# An antibody interface around the C-terminus of a DUF7660 protein

A glutamate ended the target chain, a bacterial DUF7660 domain-containing protein, and lay in a loop beside a helical surface rich in acidic residues. An antibody Fv directed at this site was varied by substitution, and each variant was made from the running best and compared with it. All structures and effects on binding were computed rather than measured, and they may be mistaken.

Target sequence: MNDLDLYSSETSAVKSRHDFIEFLNNLLTDYQKTGKNWENQNLRDFLEALASYAADVDGYYQNLAKAGGEEIDADTASWRVFADMLRSATVYE

Starting Fv: VH: QVQLQQSGAELMKPGASVKISCKATGYFISRSVIAWVKQRPGHGLEWIGEIDALRGTANYNEKFKGKATFTADTSSNTAYMQLSSLTSEDSAVYYCARMRKLSASMRYWGQGTTLTVSS VL: DIQMTQTTSSLSASLGDRVTISCRASQDIDDYLNWYQQKPDGTVKLLIYYADYLKSGVPSRFSGSGSGTDYSLTISNLEQEDIATYFCQQAFNTPLTFGGGTKLEIK

The predicted pose of the binder on its target:
């Protein structure tokens, strides 16, 4: 099990700019209300995690496909891929 | 709430092998690398190496190549270090630690596993 | 390999004191310097990362400073729970390396 399994219902629904704006607003609300539970609570840690996860997200998509799930190409830009990266950057190291 | 729970103390004879486990709770081991550190009195702390559980790849300090082998099982959320061909020089406390991939800070440590190798 | 030197191996201070522990790298490590506390029971915790960032949950009486090759950990208003050994660690290049440690005792 990995973070993608945990968050996939939230981010897999992000298919348009409108969905992405709603996702970002929800992420901001999450930070405001429970941001102390994020691993990456300051800008330096969050940006480092975002960079690290962006470099690794293909591995998560490969694992998802191996488990019989959705096939996602990390090199094809999409709102869902960006949402996956931002959500995971809250906890990824 | 994040914990790394290591397997218990080991008493071993020279020439044997031992496998130390490091079970994570409260996070997925694929979020970070797991580093392994050796501590002996008089020799301080030594980084043995690390395993990236997401990719299954290990990176070893040259000093420990051939001595240590890392594995990880993401389904049980557990990392392992095997030490082979044990000698008295392997007697130490061994730690696993959750380490950030880019900045290599060891943010959470296991409780340590004492290994004693004696004839 | 980058050598990390903590020239003070042990130090004693009184409750309420300010203490400073030094760490020197054999080359410029670009602020990739972490500080750890090891309690007498063996428990290890990260205190400071990237030279001067305080890990979440660590008391603000701990602070880090320095750059280049010279780094310091400062503990203000020393408390009984600060009895521990303090290690620096460079994260600039592999192999990752630690200083020899500075054991802090309270008078």
């Amino acid at each position: 099990m990995n973070d993608l399994d945990l968050y996939s219902s939230e981010t897999s629904a992000v298919k348009s700019r409108h969905d992405f704006i709603e996702f970002l607003n929800n992420l901001l609300t999450d930070y405001q209300k429970t941001g102390k539970n994020w691993e990456n609570q300051n800008l330096r840690d969050f940006l480092e995690a975002l960079a690290s996860y962006a470099a690794d997200v293909d591995g998560y998509y490969q694992n998802l496909a191996k488990a019989g799930g959705e096939e996602i190409d990390a090199d094809t830009a999409s709102w869902r891929v960006f949402a996956d990266m931002l959500r995971s950057a809250t906890v990824y190291e | 709430q994040v914990q790394l729970q290591q397997s218990g103390a080991e008493l071993m004879k020279p020439g044997a092998s031992v496998k130390i486990s490091c079970k994570a709770t409260g996070y997925f081991i694929s979020r970070s690398v797991i580093a392994w550190v050796k501590q002996r009195p008089g020799h301080g702390l030594e980084w043995i190496g690390e395993i990236d559980a997401l990719r299954g790849t290990a990176n070893y300090n040259e000093k420990f190549k051939g001595k240590a082998t890392f594995t990880a099982d993401t389904s049980s959320n557990t990392a392992y270090m095997q030490l082979s061909s044990l000698t008295s020089e392997d007697s130490a406390v061994y730690y696993c630690a959750r380490m950030r991939k880019l900045s290599a800070s060891m943010r959470y440590w296991g409780q340590g596993t004492t290994l004693t190798v004696s004839s | 390999d980058i050598q990390m030197t903590q020239t003070t191996s042990s130090l004693s201070a009184s409750l309420g004191d300010r203490v400073t522990i030094s760490c020197r790298a054999s080359q410029d490590i670009d602020d990739y310097l972490n500080w750890y506390q090891q309690k007498p029971d063996g428990t290890v915790k990260l205190l400071i990362y990237y030279a001067d960032y305080l890990k979440s949950g660590v008391p603000s009486r701990f602070s880090g400073s320095g750059s280049g090759t010279d780094y310091s950990l400062t503990i203000s208003n020393l408390e009984q729970e600060d009895i521990a050994t303090y290690f620096c660690q460079q994260a600039f290049n592999t192999p990752l390396t630690f200083g020899g440690g500075t054991k802090l005792e309270i008078k």

Residues were numbered sequentially along each chain, not by an antibody scheme. In the starting model, heavy-chain CDR-H1 and CDR-H3 met at the target's terminal E93, CDR-H2 lay over target D56, and light-chain tyrosines faced target R44 and D45.

## CDR-H1 and the CDR-H3 arginines

With heavy-chain S30T and light-chain T94L, the modelled interface improved, and both were carried forward. Heavy-chain S30 had grazed target N2 and Y92, whereas threonine grazed only Y92. Light-chain position 94 made no lasting contact either way, so the contacts did not explain the gain.

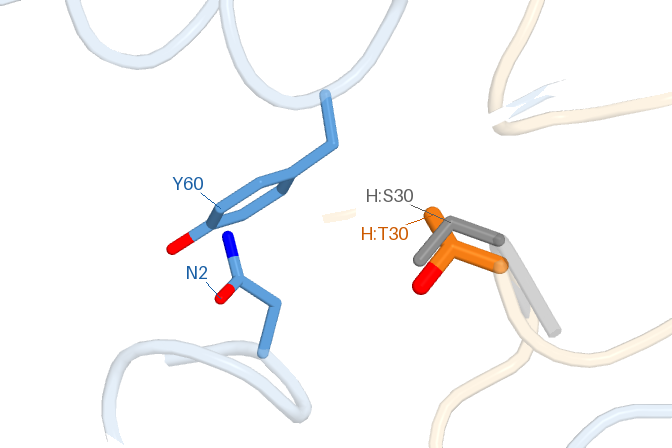
Heavy-chain S30T near target N2 and Y60, with the old side chain in gray, the new one in orange and target residues in blue. Throughout, dashed lines are the polar contacts of just the one model drawn; the discussion ignores those that don't recur across predictions.

Heavy-chain F28P and R31Q made the modelled interface deteriorate sharply. Proline still lay against target N2 and D3 but no longer reached M1. Glutamine kept the backbone hydrogen bond to target E93 while losing the arginine's salt bridge to D3 and its packing on D3 and V91. Lost charge and reduced packing were both plausible causes.

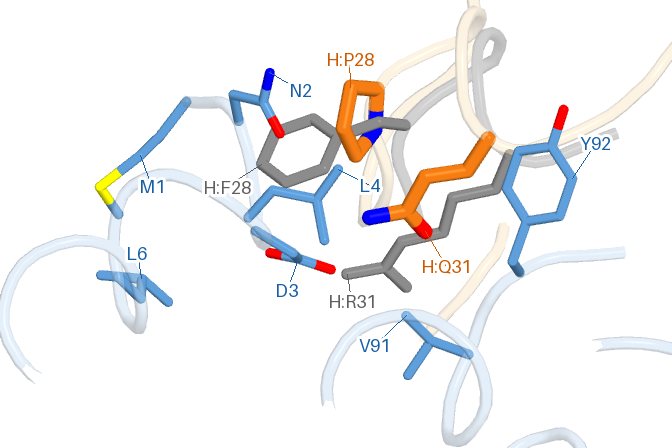
Heavy-chain F28P and R31Q with target M1, N2, D3, V91 and Y92.

When heavy-chain R98K and R100K were combined, the modelled interface deteriorated severely, and the antibody could not be placed reliably. Heavy-chain R98 had formed salt bridges with target E39 and E93, while heavy-chain R100 had paired with target E48 and hydrogen-bonded to N40 and the D45 backbone. Since lysine preserved the charge, arginine's reach or branched hydrogen-bonding group probably mattered at one or both positions.

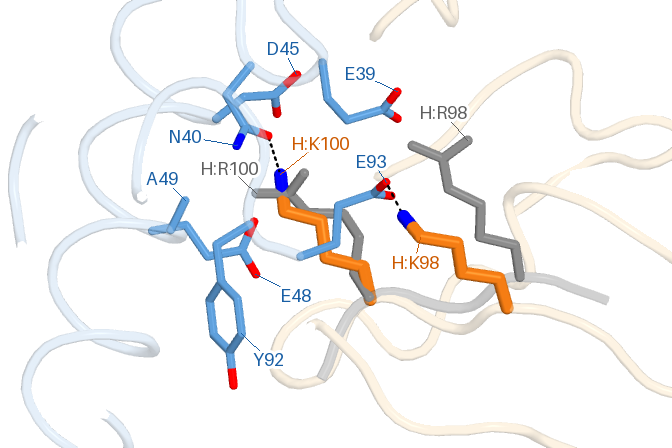
Heavy-chain R98K and R100K with target E39, N40, D45, E48 and E93.

## CDR-H3 and the neighbouring light chain

The modelled interface improved with heavy-chain M99Q and A104G plus light-chain F92Y, and all three entered the running best. None of these positions touched the target consistently before or after. Heavy-chain R31 gained packing against target Y92, suggesting an indirect effect that could not be assigned to one substitution.

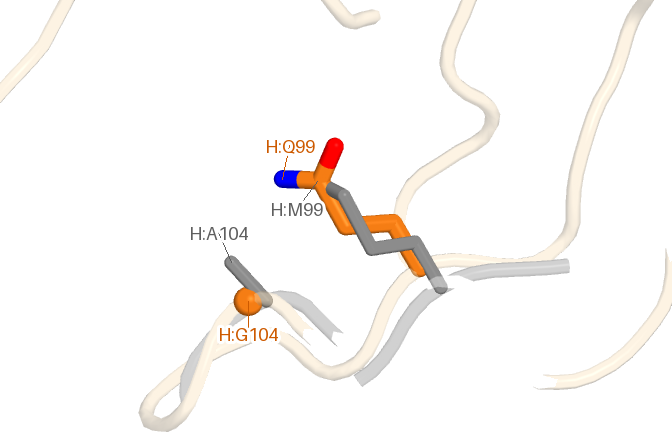
Heavy-chain M99Q and A104G, with no target residue near enough to draw.

Light-chain L96F left the modelled interface essentially unchanged and was not retained. Neither leucine nor the larger aromatic ring engaged the target from this CDR-L3 position.

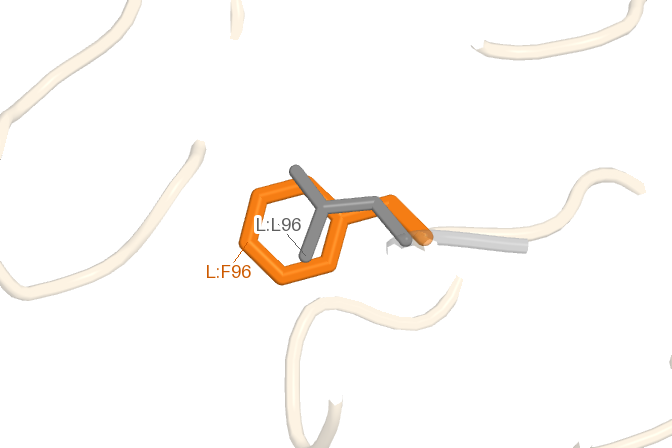
Light-chain L96F, with no target residue within drawing range.

After heavy-chain R107G with light-chain Y49N and Y50L, the modelled interface deteriorated greatly. Glycine removed salt bridges to target E39 and D45, and the short asparagine lost the framework tyrosine's hydrogen bonds to target N42 and D45. Leucine still rested against target R44. The polar losses seemed the likelier cause, and new contacts from heavy-chain L54 and R100 did not compensate.

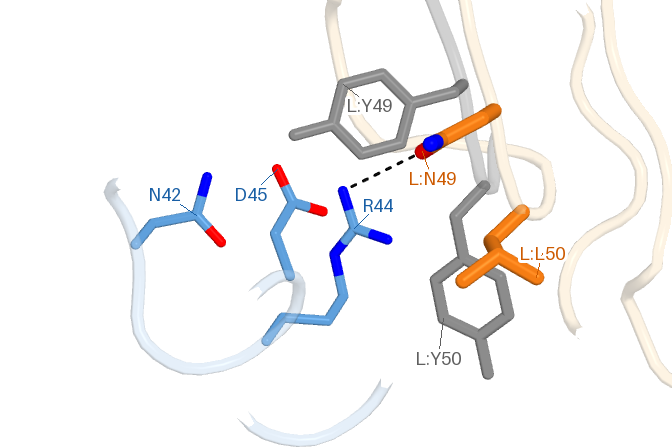
Light-chain Y49N and Y50L with target N42, R44 and D45.

## Around target E93 and E39

A variant carrying heavy-chain R31W, S32E and K101N showed a large deterioration of the modelled interface and yielded no dependable binding arrangement. Previously, heavy-chain R31 and K101 had formed salt bridges with target D3 and D56, respectively, and heavy-chain S32 had touched target E93. Removing two positive charges while placing a carboxylate beside E93 probably suited this acidic surface poorly.

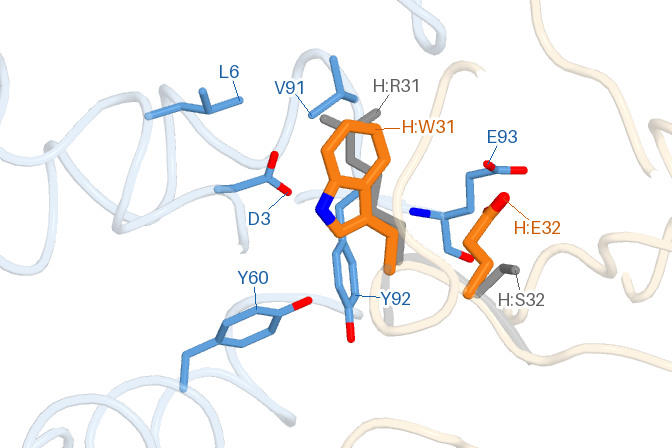
Heavy-chain R31W and S32E, laid onto the earlier design's pose, with target D3, V91, Y92 and E93.

On its own, heavy-chain Y108D caused the modelled interface to deteriorate. This CDR-H3 tyrosine had hydrogen-bonded to target E39 and packed against it, and aspartate did neither. Heavy-chain S32 also lost its contact with target E93, although heavy-chain R107 gained a salt bridge there. A short, negative side chain was presumably a poor partner for a glutamate.

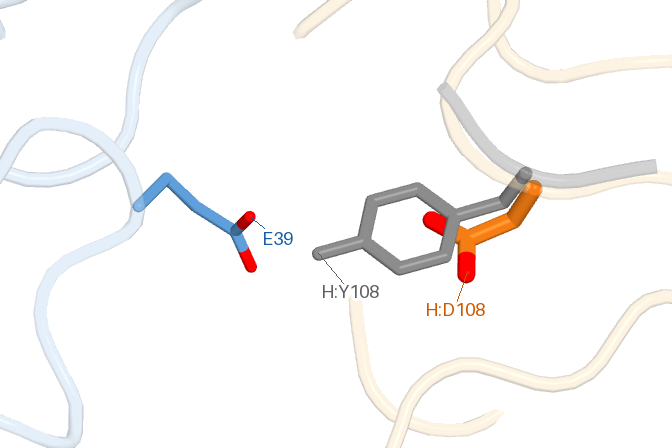
Heavy-chain Y108D beside target E39.

Heavy-chain R31F, Q99M and R100K together produced a steep deterioration in the modelled interface. Phenylalanine packed broadly, now reaching target L6, Y53 and Y60, but gave up the salt bridge to D3. Lysine retained contact with target N40 and E93 yet lost the arginine's bonds to E48 and the D45 backbone, and methionine merely brushed E93. The extra packing apparently could not replace the lost polar interactions.

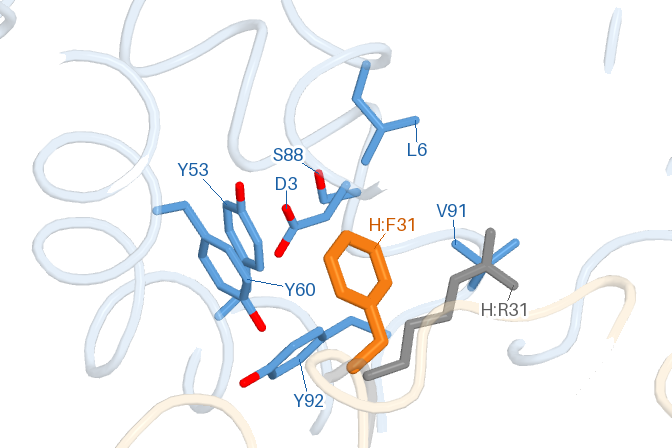
Heavy-chain R31F among target D3, L6, Y53, Y60, V91 and Y92.

With heavy-chain S32H and R98T alongside light-chain Y32I, the modelled interface deteriorated markedly. Histidine stayed against target E93, and isoleucine gave up only a glancing contact with target R44. Threonine, however, lost the salt bridges to target E39 and E93. This seemed the likeliest cause, even though heavy-chain R31 now paired with target E39.

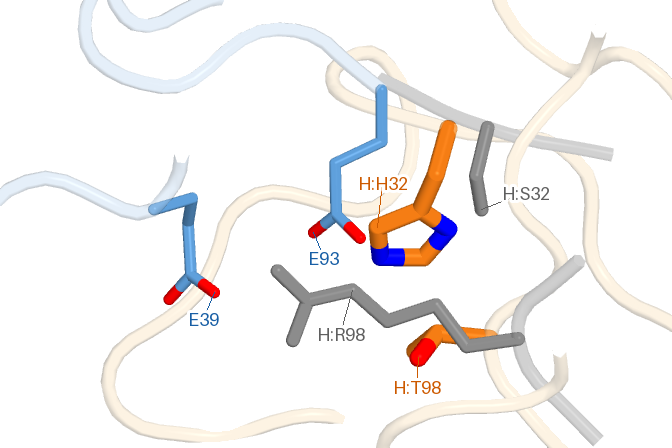
Heavy-chain R98T and S32H with target E39 and E93.

## The helical face from target R44 to N63

Heavy-chain K101Y and S103H were joined with light-chain Y50E, and the modelled interface deteriorated drastically, leaving the antibody's position uncertain. Heavy-chain K101 had paired with target D56 and hydrogen-bonded to Y92, heavy-chain S103 had bonded to target E48, and light-chain Y50 had lain against target R44. Lost charge or crowding by the larger rings might have been responsible, but no trustworthy new contacts were available to decide.

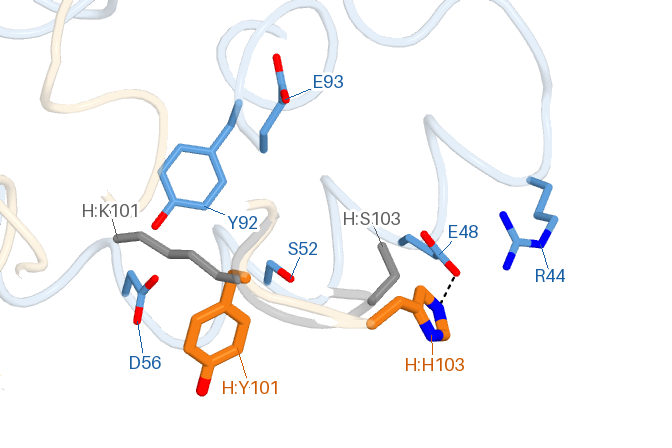
Heavy-chain K101Y and S103H with target E48, S52, D56, Y92 and E93.

Under heavy-chain S103N with light-chain Y50H and Y53R, the modelled interface deteriorated substantially. Asparagine failed to reproduce the serine's hydrogen bonds to target E48. Histidine lost contact with target R44, while the new arginine packed against R44 and brought like charges together. Heavy-chain R55, R107 and Y108 also lost polar contacts, suggesting that the disturbance had spread.

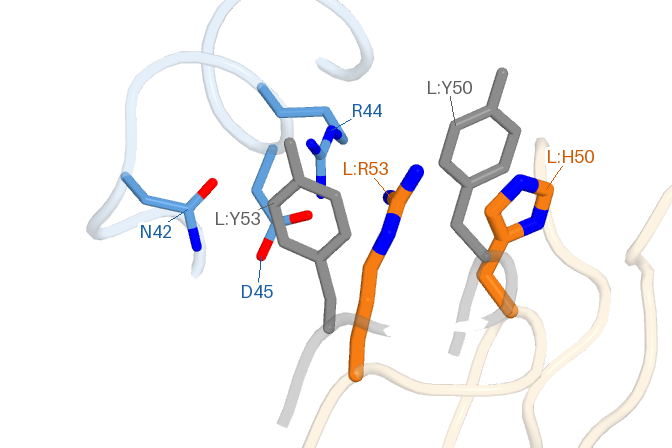
Light-chain Y53R and Y50H with target N42, R44 and D45.

Light-chain Y32N made no appreciable difference to the modelled interface, and the running best stood. The CDR-L1 tyrosine had only skimmed target R44, and losing that contact appeared to cost little.

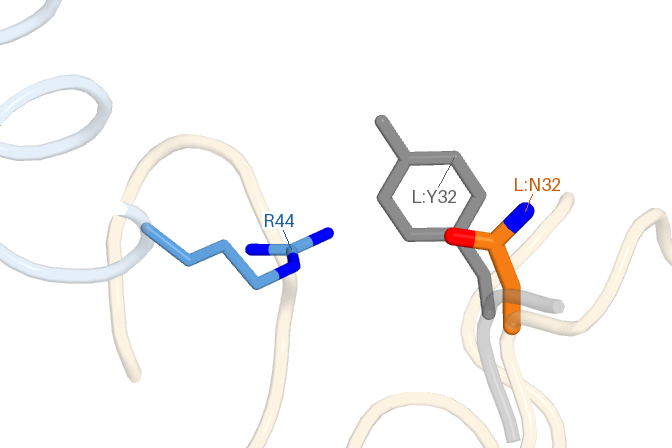
Light-chain Y32N near target R44.

The combination of heavy-chain L54I and K101L with light-chain Y50F made the modelled interface deteriorate. In CDR-H2, isoleucine exchanged packing on target Y60 for a backbone hydrogen bond to N63, while the light-chain phenylalanine remained against target R44. Heavy-chain L101 kept the backbone bond to target E93 and touched S52, but lost the salt bridge to D56 and the hydrogen bond to Y92. The missing amino group offered a plausible explanation, though it was not tested alone.

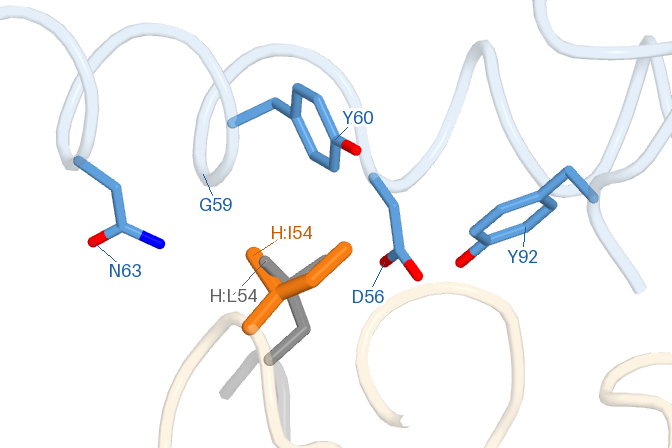
Heavy-chain L54I with target D56, G59, Y60, N63 and Y92.

## Where CDR-H1 meets CDR-H3

Heavy-chain V33K improved the modelled interface and was carried forward. Neither valine nor lysine held a steady contact with the target, but heavy-chain T30 gained a backbone hydrogen bond to target Y92, and light-chain Y53 gained packing on target N42. The lysine may have acted through small loop adjustments or longer-range attraction to the acidic site.

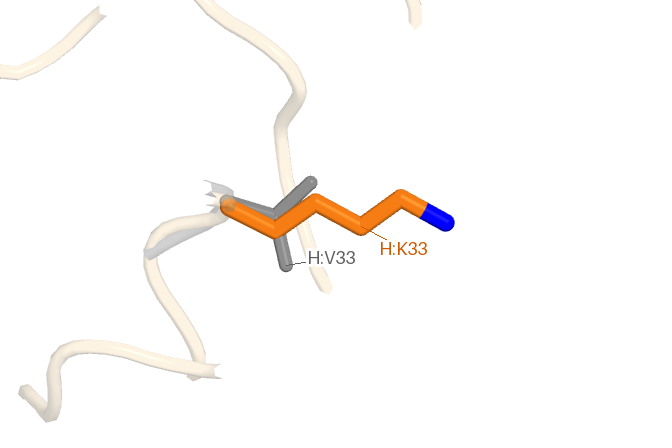
Heavy-chain V33K, with no target residue close enough to appear.

Following heavy-chain S32N and R98Y, the modelled interface deteriorated sharply. Asparagine preserved the contact with target E93, but tyrosine replaced neither of the arginine's salt bridges to E39 and E93. New contacts from heavy-chain Y27 and R100 did not make up the difference, which again suggested a need for arginine at heavy-chain position 98.

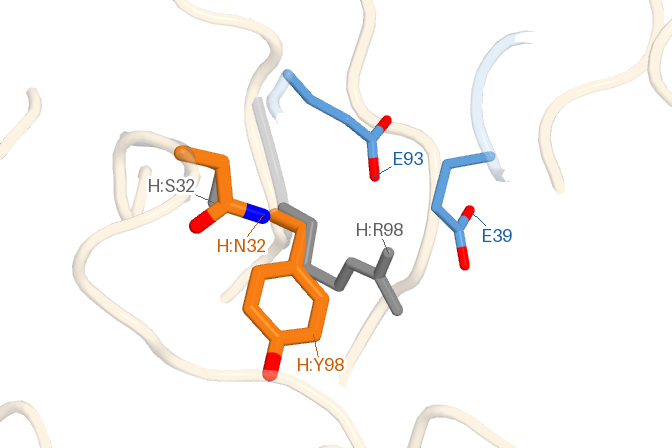
Heavy-chain R98Y and S32N with target E39 and E93.

## The interface as a whole

The best design combined heavy-chain S30T, V33K, M99Q and A104G with light-chain F92Y and T94L. Its interface was predicted with confidence and was greatly improved over the start. Among the substituted residues, only heavy-chain T30 contacted the target steadily, at Y60 and Y92.

Final Fv: VH: QVQLQQSGAELMKPGASVKISCKATGYFITRSKIAWVKQRPGHGLEWIGEIDALRGTANYNEKFKGKATFTADTSSNTAYMQLSSLTSEDSAVYYCARQRKLSGSMRYWGQGTTLTVSS VL: DIQMTQTTSSLSASLGDRVTISCRASQDIDDYLNWYQQKPDGTVKLLIYYADYLKSGVPSRFSGSGSGTDYSLTISNLEQEDIATYFCQQAYNLPLTFGGGTKLEIK

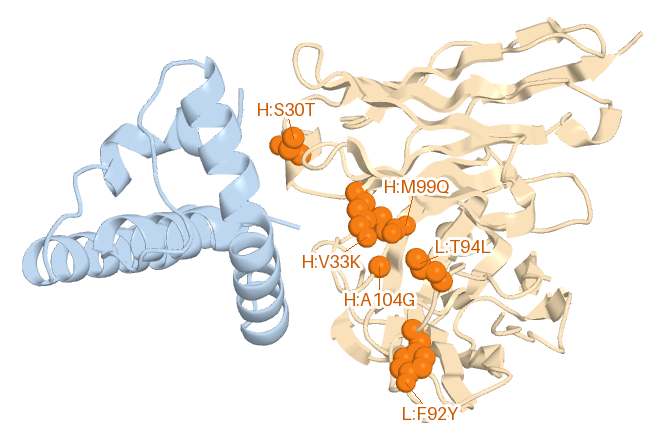
The final complex, with the target in pale blue, the antibody in pale orange and side chains that differ from the start as orange spheres.

The predictions favored long, positive heavy-chain side chains facing the target's carboxylates: R31 for target D3, R98 for E39 and E93, R100 for E48, K101 for D56, and R107 for D45. Heavy-chain R55 likewise paired with target D56 and D58 but was never varied. Around these, the models favored a small hydroxyl residue at heavy-chain 103, hydrogen-bonding tyrosines at heavy-chain 108 and light-chain 49, and aromatic packing from heavy-chain 28 and light-chain 50 and 53. Of these preferences, only that for heavy-chain Y108 rested on an isolated substitution.

The changes to avoid, by these predictions, were trading salt bridges for hydrophobic bulk, treating lysine as equivalent to the CDR-H3 arginines, and placing like charges beside target E39, E93 or R44. The predicted gains came from leaving the charged network in place and varying the positions around it.